# Tuning a minibinder against bacterial single-stranded DNA-binding protein

The starting design was a 71-residue minibinder whose N-terminal loop and two helices lay against the strands of bacterial single-stranded DNA-binding protein. All structures and outcomes described here were computed, and none was measured in a binding experiment.

Target sequence: MFSQTFSIKERKKKVSEITIAGNLGQQPELRYAQSGKANVRLSVAVTTGRDDTKQTHWFEVKCWDTLAERMSELSKGTRVIVKGRMKEDSWETKDGQKRTKLCLYADEAGPSYRWEERGSVKQDNQAVQAVQRGFDSDQEPF

Starting design: SYYPPYDRELSADELRSQMQFLRSFYQQLREQLEEAEDGEEAEEAAEMMRAVERQLQQYQAQLERLEQENQ

In silico complex, binder last:
Amino acid sequence: MFSQTFSIKERKKKVSEITIAGNLGQQPELRYAQSGKANVRLSVAVTTGRDDTKQTHWFEVKCWDTLAERMSELSKGTRVIVKGRMKEDSWETKDGQKRTKLCLYADEAGPSYRWEERGSVKQDNQAVQAVQRGFDSDQEPF
Amino acid sequence: SYYPPYDRELSADELRSQMQFLRSFYQQLREQLEEAEDGEEAEEAAEMMRAVERQLQQYQAQLERLEQENQ
């Protein structure tokens, strides 16, 4: 009589995986790394709560390859849903201080149609006012 | 070349909101660490917990400066 080592391994949740939905704070700008790999960096404003408990916080989202090309076709203010993994970017400031930022590295993303027919201009304006623009030609490490 | 994630300065309310999210994420990671079944899963959770702590420390320091200036 044998006990085989067949183990039915349950699908493990990926550590640091999250899903967000929010609005693009700036026009996406598609870039290409030296390797030729397409990439885009999105600023996403996520609003939670209601009325006087309403809170907005920002996610930096990084997308690559075909996903980057498709997400870059969206306009500023577009509502998106993103599923990905939080990862830490790090760099040094001009005076040598280390800085870090948690970014969402997208596995899946696309436009969300939840509010499209309502045309919520106030949310779009808040995202626009809160976002700094610009990418360099090269990408940060990942 | 340099690739800054955001240049926008967050308000005190935005900092509190972001820190609330990070604390919730930290607790989710702690649960994953306690439930980890192998060393790779445990190390991934622990490493991300340290990254969250670093981000929280940066935001806490920024929040304290803003609140001192408003008193």

Target residues are labelled as such throughout; all others belong to the binder. In the loop, Y3 and P4 met target R41, Y6 lay against target K101, and R8 against target W58. On helix 1, S17 and Q20 hydrogen-bonded to target H57 and Q55, respectively, while F21 covered target F59 and F25 reached target S16, I18 and M86. Helix 2 formed salt bridges from E41 to target K12 and from R54 to target E88, and its Q55, Q58 and Y59 hydrogen-bonded along the target's T100–L102 strand. This design was the first lead.

## Round 1

D7->F, R8->I and A45->I left predicted binding unchanged. In the loop, I8 kept the contact with target W58 and added target G25 and Q26, while F7 only brushed the latter. On helix 2, I45 pressed against target V15. The binder shifted and E41 lost its salt bridge, possibly offsetting the added packing. The mutations were dropped.

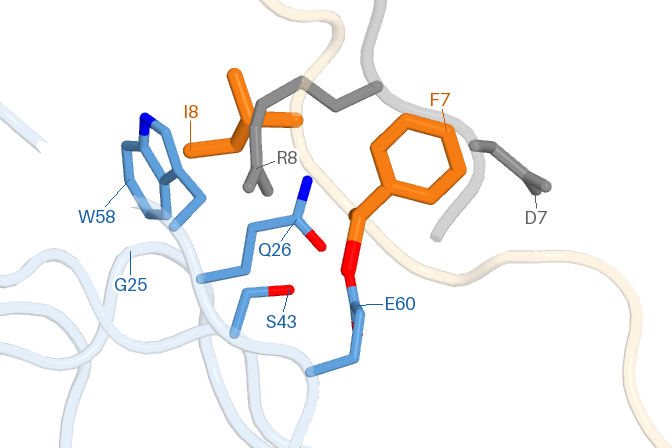
R8->I and D7->F near target Q26 and W58, with the old binder overlaid on the new pose, old side chains gray, new ones orange and target residues blue. Only one of the repeated predictions is pictured each time, with dashes for its possible hydrogen bonds; the text counts only contacts that most of the models share.

## Round 2

With L10->V and A51->T, the design was predicted to bind worse. The shorter valine lost the loop leucine's faint contact with target W58, although E14 settled against that ring as the binder moved. On helix 2, T51 added target L102 to its contact with target E88. Threonine is a poorer helix former than alanine, so either mutation could have been costly.

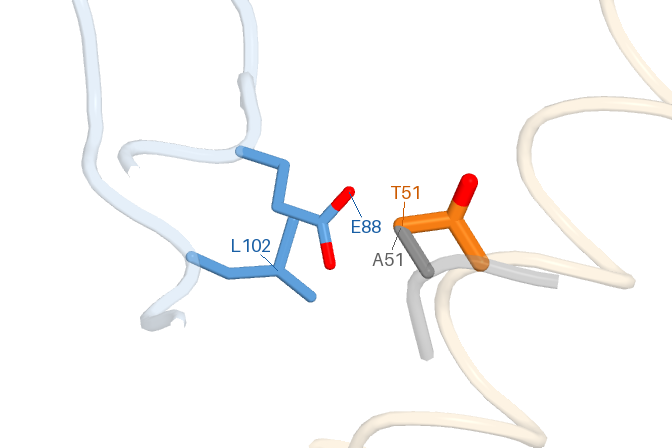
A51->T beside target E88 and L102.

## Round 3

The combination E14->L, Q28->L and R54->M underperformed in silico. The new helix 1 leucines made firmer contacts, L14 with target W58 and L28 with target V15. Uncharged M54, however, could not keep the salt bridge to target E88. Q58 also lost a hydrogen bond to target T100, and E44 left target V15. These losses may have outweighed the hydrophobic gains.

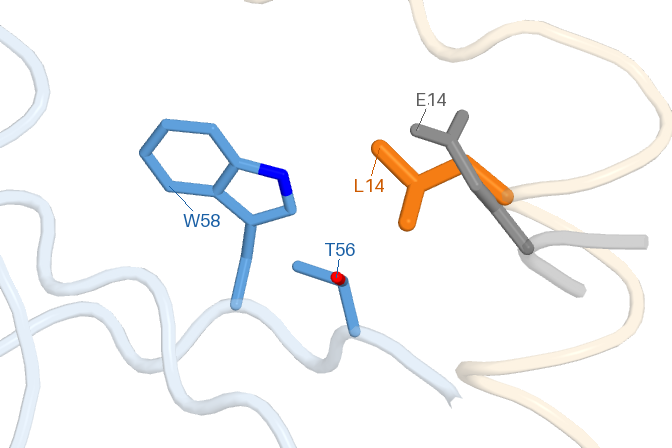
E14->L near target T56 and W58.

## Round 4

P4->W and Y6->E made no appreciable difference to predicted binding. The loop gave up its backbone hydrogen bond to target R41 and its packing against target K101, which also lost its bond with Y59. F21 gained target H57. Either that compensated or the lost contacts mattered little, and the starting design remained the current lead.

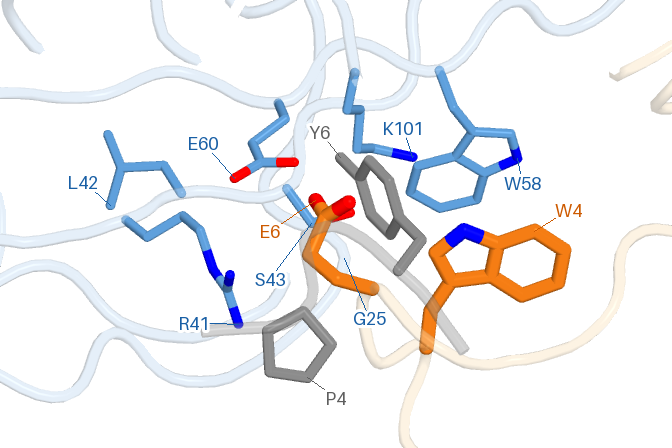
Y6->E and P4->W near target R41, S43, E60 and K101.

## Round 5

Predicted binding held steady after Y3->R and P5->G. The loop tyrosine had rested against target R41 and K62, whereas arginine, a poor electrostatic match for both, merely grazed target W91. G5 was as peripheral as the proline. F21 gained target H57 and E41 lost its salt bridge. Neither mutation was kept.

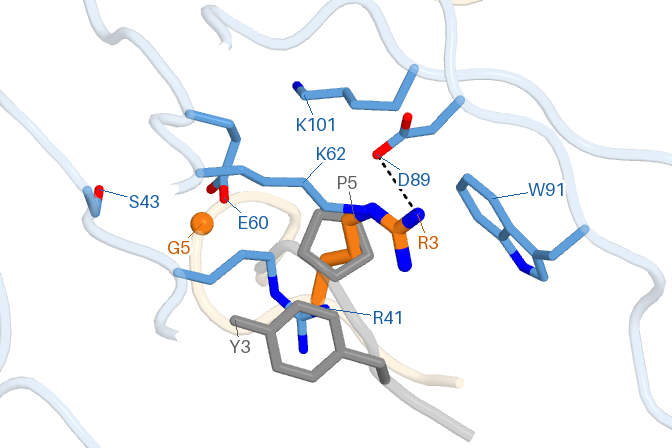
Y3->R and P5->G near target R41, K62 and W91, with the old binder overlaid on the new pose.

## Round 6

D7->L, Q18->K and Q32->H reduced predicted binding. L7 found no partner in the shifted pose. On helix 1, K18 exchanged packing against target H57 for a hydrogen bond to the backbone of target W58, and H32 leaned on target V15. Y59 lost its bond to target K101, but that had been tolerated in round 4, so the contacts offered no clear explanation.

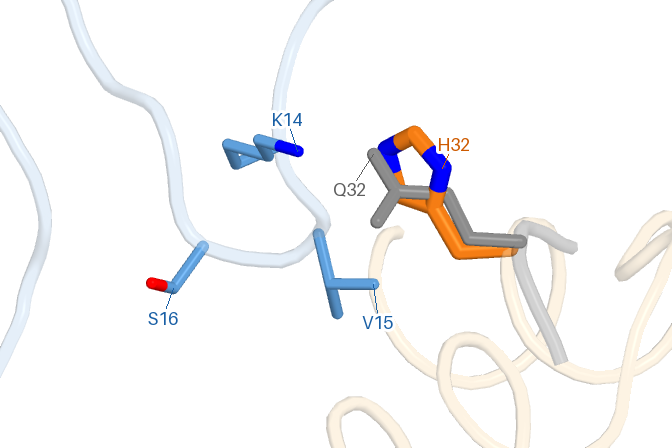
Q32->H beside target K14, V15 and S16.

## Round 7

The design carrying Y6->F and L10->F outperformed the starting design in silico and became the current lead. Lacking the tyrosine hydroxyl, F6 left target K101 for target R41, S43 and E60. F10 packed against target W58, which leucine had scarcely reached. A broad aromatic ring suits an exposed tryptophan and may have helped seat the loop, though neither mutation was tested alone. As the binder repositioned, F21 gained target H57 and Y59 lost its bond to target K101.

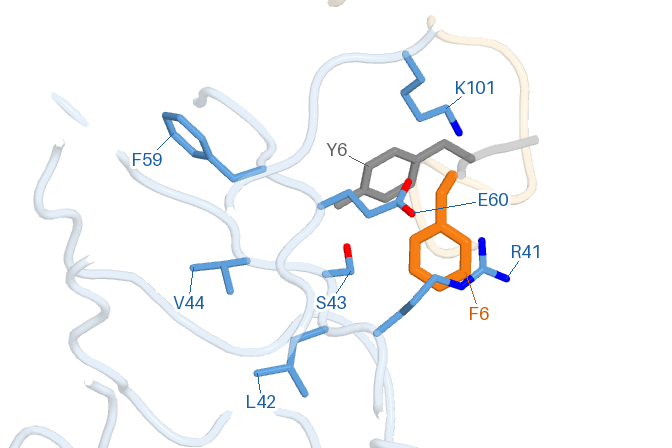
Y6->F among target R41, S43, E60 and K101.

## Round 8

Adding P4->D and E41->D produced no real change in predicted binding, and neither was retained. Both positions stayed marginal, D4 near target R41 and D41 near target V15. The pose adjusted, pairing D7 with target K101 and R8 with target W58, while F25 left target S16.

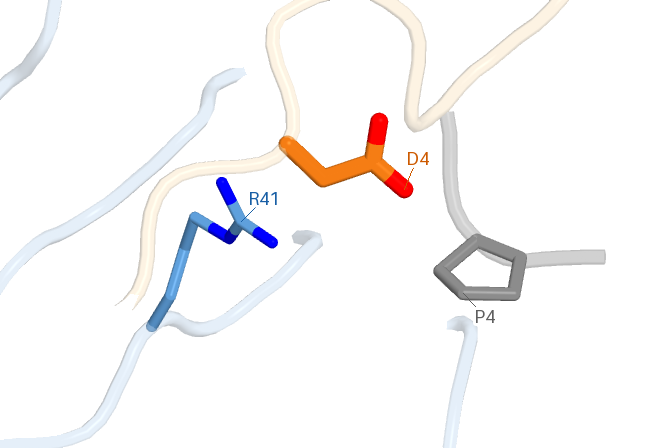
P4->D near target R41, with the old binder overlaid on the new pose.

## Round 9

Predicted binding was reduced by F10->I, E37->P and E44->Q. I10 had no lasting hold on target W58, and P37, between the helices, lost a glancing contact with target K12. Q44 stayed against target V15, and helix 2 gained contacts with target V15 and K101 as the binder moved. Together with round 2, this suggested that beta-branched side chains at position 10 reached the tryptophan poorly, although the accompanying mutations may have contributed.

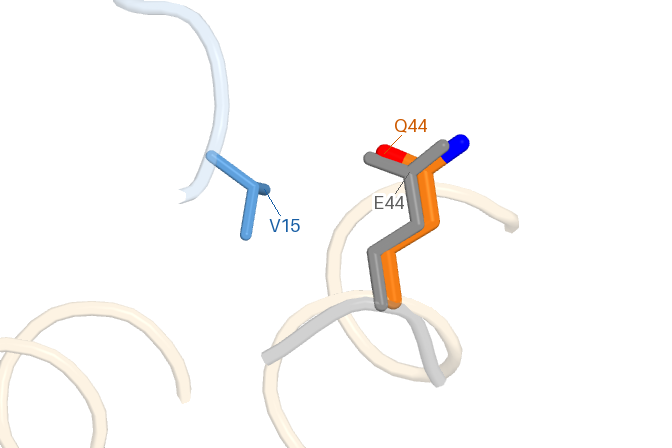
E44->Q beside target V15.

## Round 10

P5->D, D7->Y and A46->R matched the current lead in silico and were set aside. D5 and R46 stayed out of contact, but Y7 brought an idle loop position against target R41, E60 and K101. The binder shifted, gaining other contacts with target W58 and K101, while F6 lost target S43 and F25 lost target S16. The new ring apparently traded one fit for another.

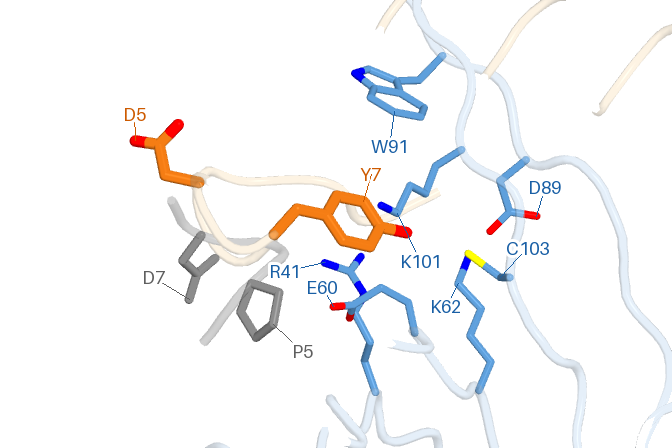
D7->Y and P5->D near target R41, E60 and K101.

## Round 11

With S17->D and E44->A, predicted binding was unchanged, as was the current lead. On helix 1, D17 kept the backbone-mediated bonds to target T56 and H57, lost serine's other bond to that histidine, and rested against target Q55. A44 still met target V15, suggesting that this helix 2 contact needed no charge.

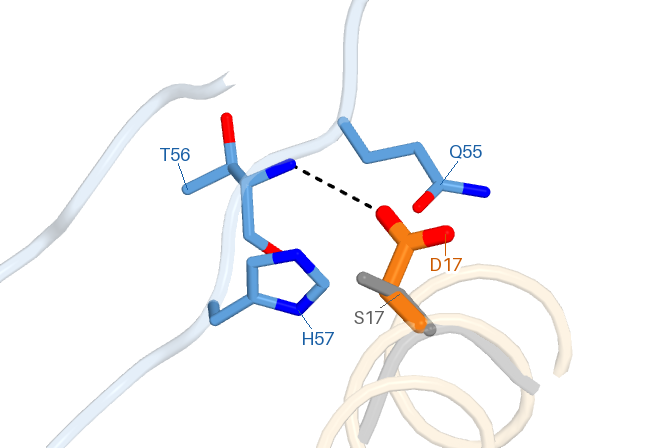
S17->D beside target Q55, T56 and H57.

## Round 12

Y2->V and E37->Q were predicted to be neutral and were not kept. V2 lost a faint contact with target K76, and Q37 skimmed target K12 as glutamate had. Both loop positions probably lay too far out to matter much.

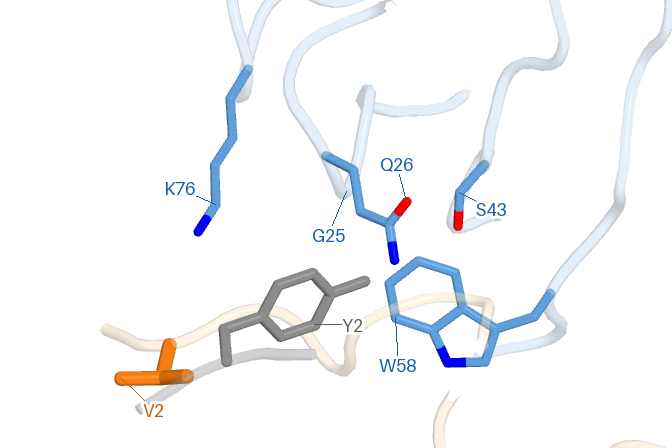
Y2->V with target Q26, W58 and K76.

## Round 13

The variant with F25->R and E44->D was predicted to bind about as well as the current lead, which stayed in place. R25 gave up the ring's packing against target S16, I18 and M86 but hydrogen-bonded to the backbone of target V15, perhaps in compensation. The shorter D44 only grazed that valine.

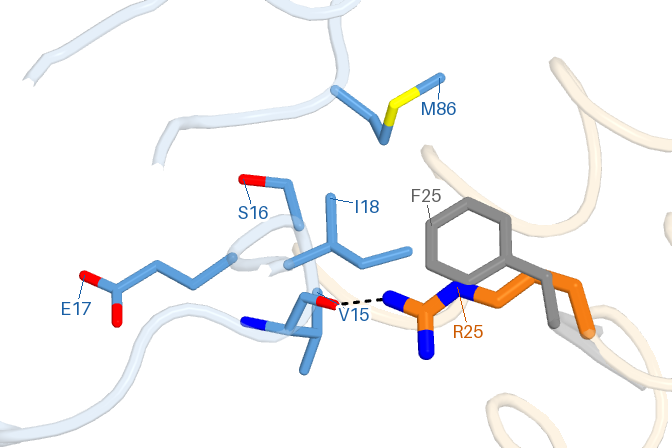
F25->R among target V15, S16, I18 and M86.

## Round 14

L29->I and Q55->M left predicted binding level and were discarded. On helix 1, I29 moved its contact from target V15 to target S16. On helix 2, M55 lost the bond to the backbone of target L102 but lay against target K101 and L102, so nonpolar packing may have stood in for it.

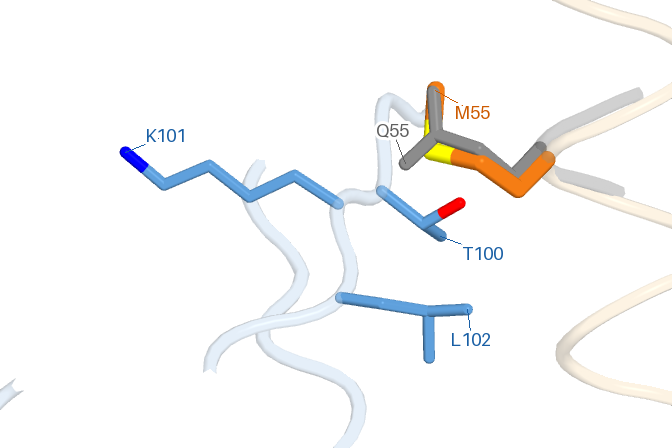
Binder Q55->M beside target T100, K101 and L102.

## Round 15

Together, P5->H, Q32->W and E44->V underperformed in silico. Q32 had hydrogen-bonded to the backbone of target V15; the bulky tryptophan packed against target K14 and V15 without that bond. V44 hardly reached target V15, and H5 brushed target W91. The binder moved and D7 gained a salt bridge to target K101, but a poorer fit around target V15 may have counted for more.

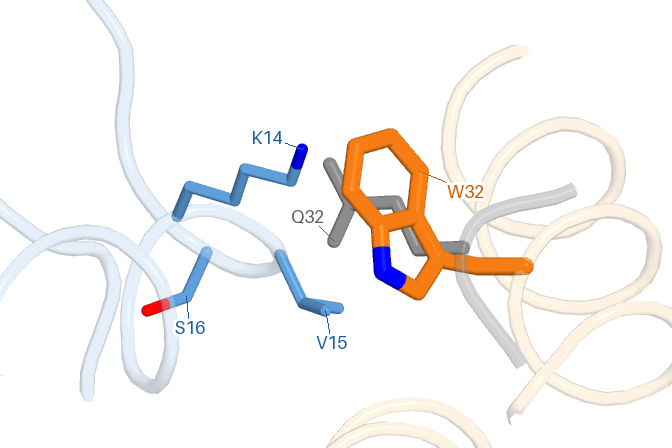
Q32->W beside target K14, V15 and S16.

## Round 16

Q18->N, Q28->H and E53->Q improved predicted binding, and all three joined the current lead. On helix 1, Q18 had by now come to pack against target W58 and bond to its backbone; the shorter N18 kept only the bond. H28 swapped a light touch on target E17 for one on target V15, and Q53 on helix 2 remained out of contact. These contacts did not explain the gain.

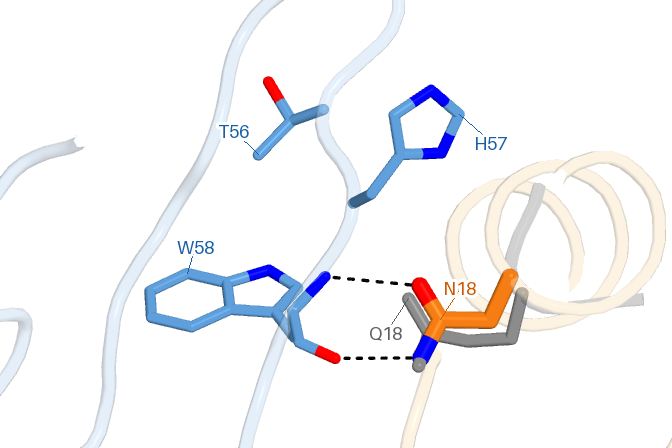
Q18->N beside target T56, H57 and W58.

## Round 17

Predicted binding stayed about the same with S24->A and E41->D, so neither was adopted. A24, like the serine, had no stable partner. D41 formed a salt bridge to target K12, while L29 slipped off target V15. A charge pair at the interface edge competes with water, which may have limited its value.

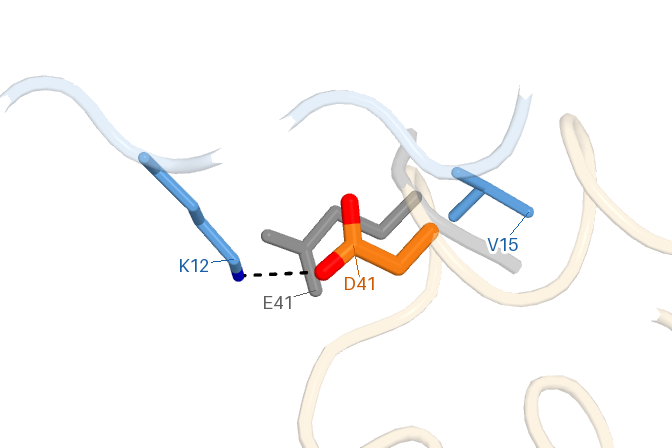
E41->D near target K12 and V15.

## Round 18

Y2->D and S17->G performed on a par with the current lead in silico and did not replace it. Position 2 remained off the target, and E44 left target V15. G17 lost the serine side chain's bonds to target T56 and H57 but kept its own backbone bond to the histidine, suggesting that the hydroxyl was dispensable.

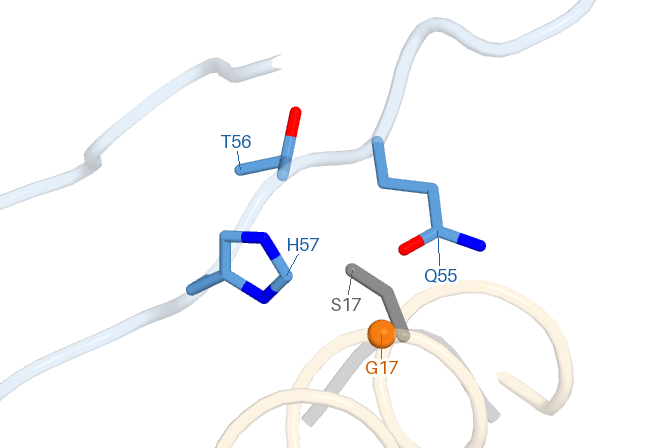
S17->G beside target Q55, T56 and H57.

## What this target wants from a binder

The best design came from round 16 and carried Y6->F, L10->F, Q18->N, Q28->H and E53->Q. It was predicted to bind far better than the starting design, with a confidently modelled interface.

Final design: SYYPPFDREFSADELRSNMQFLRSFYQHLREQLEEAEDGEEAEEAAEMMRAVQRQLQQYQAQLERLEQENQ

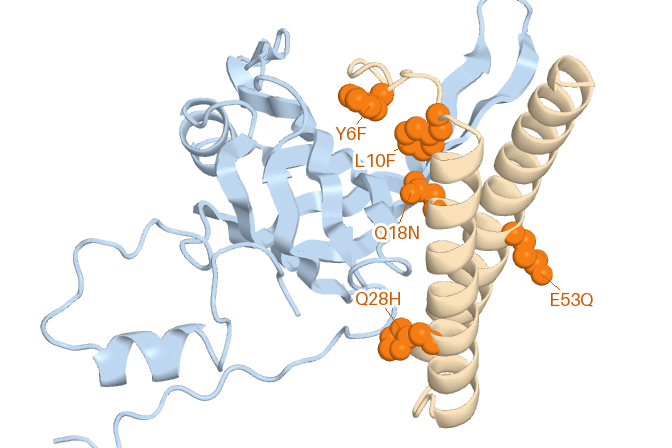
The final complex, with the target pale blue, the binder pale orange and side chains that differ from the start as orange spheres.

In the loop, the predictions favored phenylalanines at positions 6 and 10, the first against target Q26, R41, S43 and E60, the second against target W58. On helix 1 they favored the group that included N18, a short amide bonded to the backbone of target W58. E14, S17 and Q20 added hydrogen bonds along that strand, and F21 covered target H57 and F59.

Elsewhere, F25 and M48 met target S16 and M86, while L29, Q32, E44 and A45 surrounded target V15. Small A51 and positively charged R54 faced target E88, and the binder's Q55 and Q58 bonded to target L102 and T100, respectively. Q20, F21, M48 and Q58 were never mutated, so their importance was untested. Positions 17, 25 and 55 tolerated quite different chemistry.

The predictions disfavored designs with valine or isoleucine at position 10, a ring at 32, threonine at 51 or methionine in place of R54, although each came with other mutations. Extra contacts alone often brought no gain. Overall, the predictions favored aromatic packing on and near target W58, supported by polar partners along the target's strands.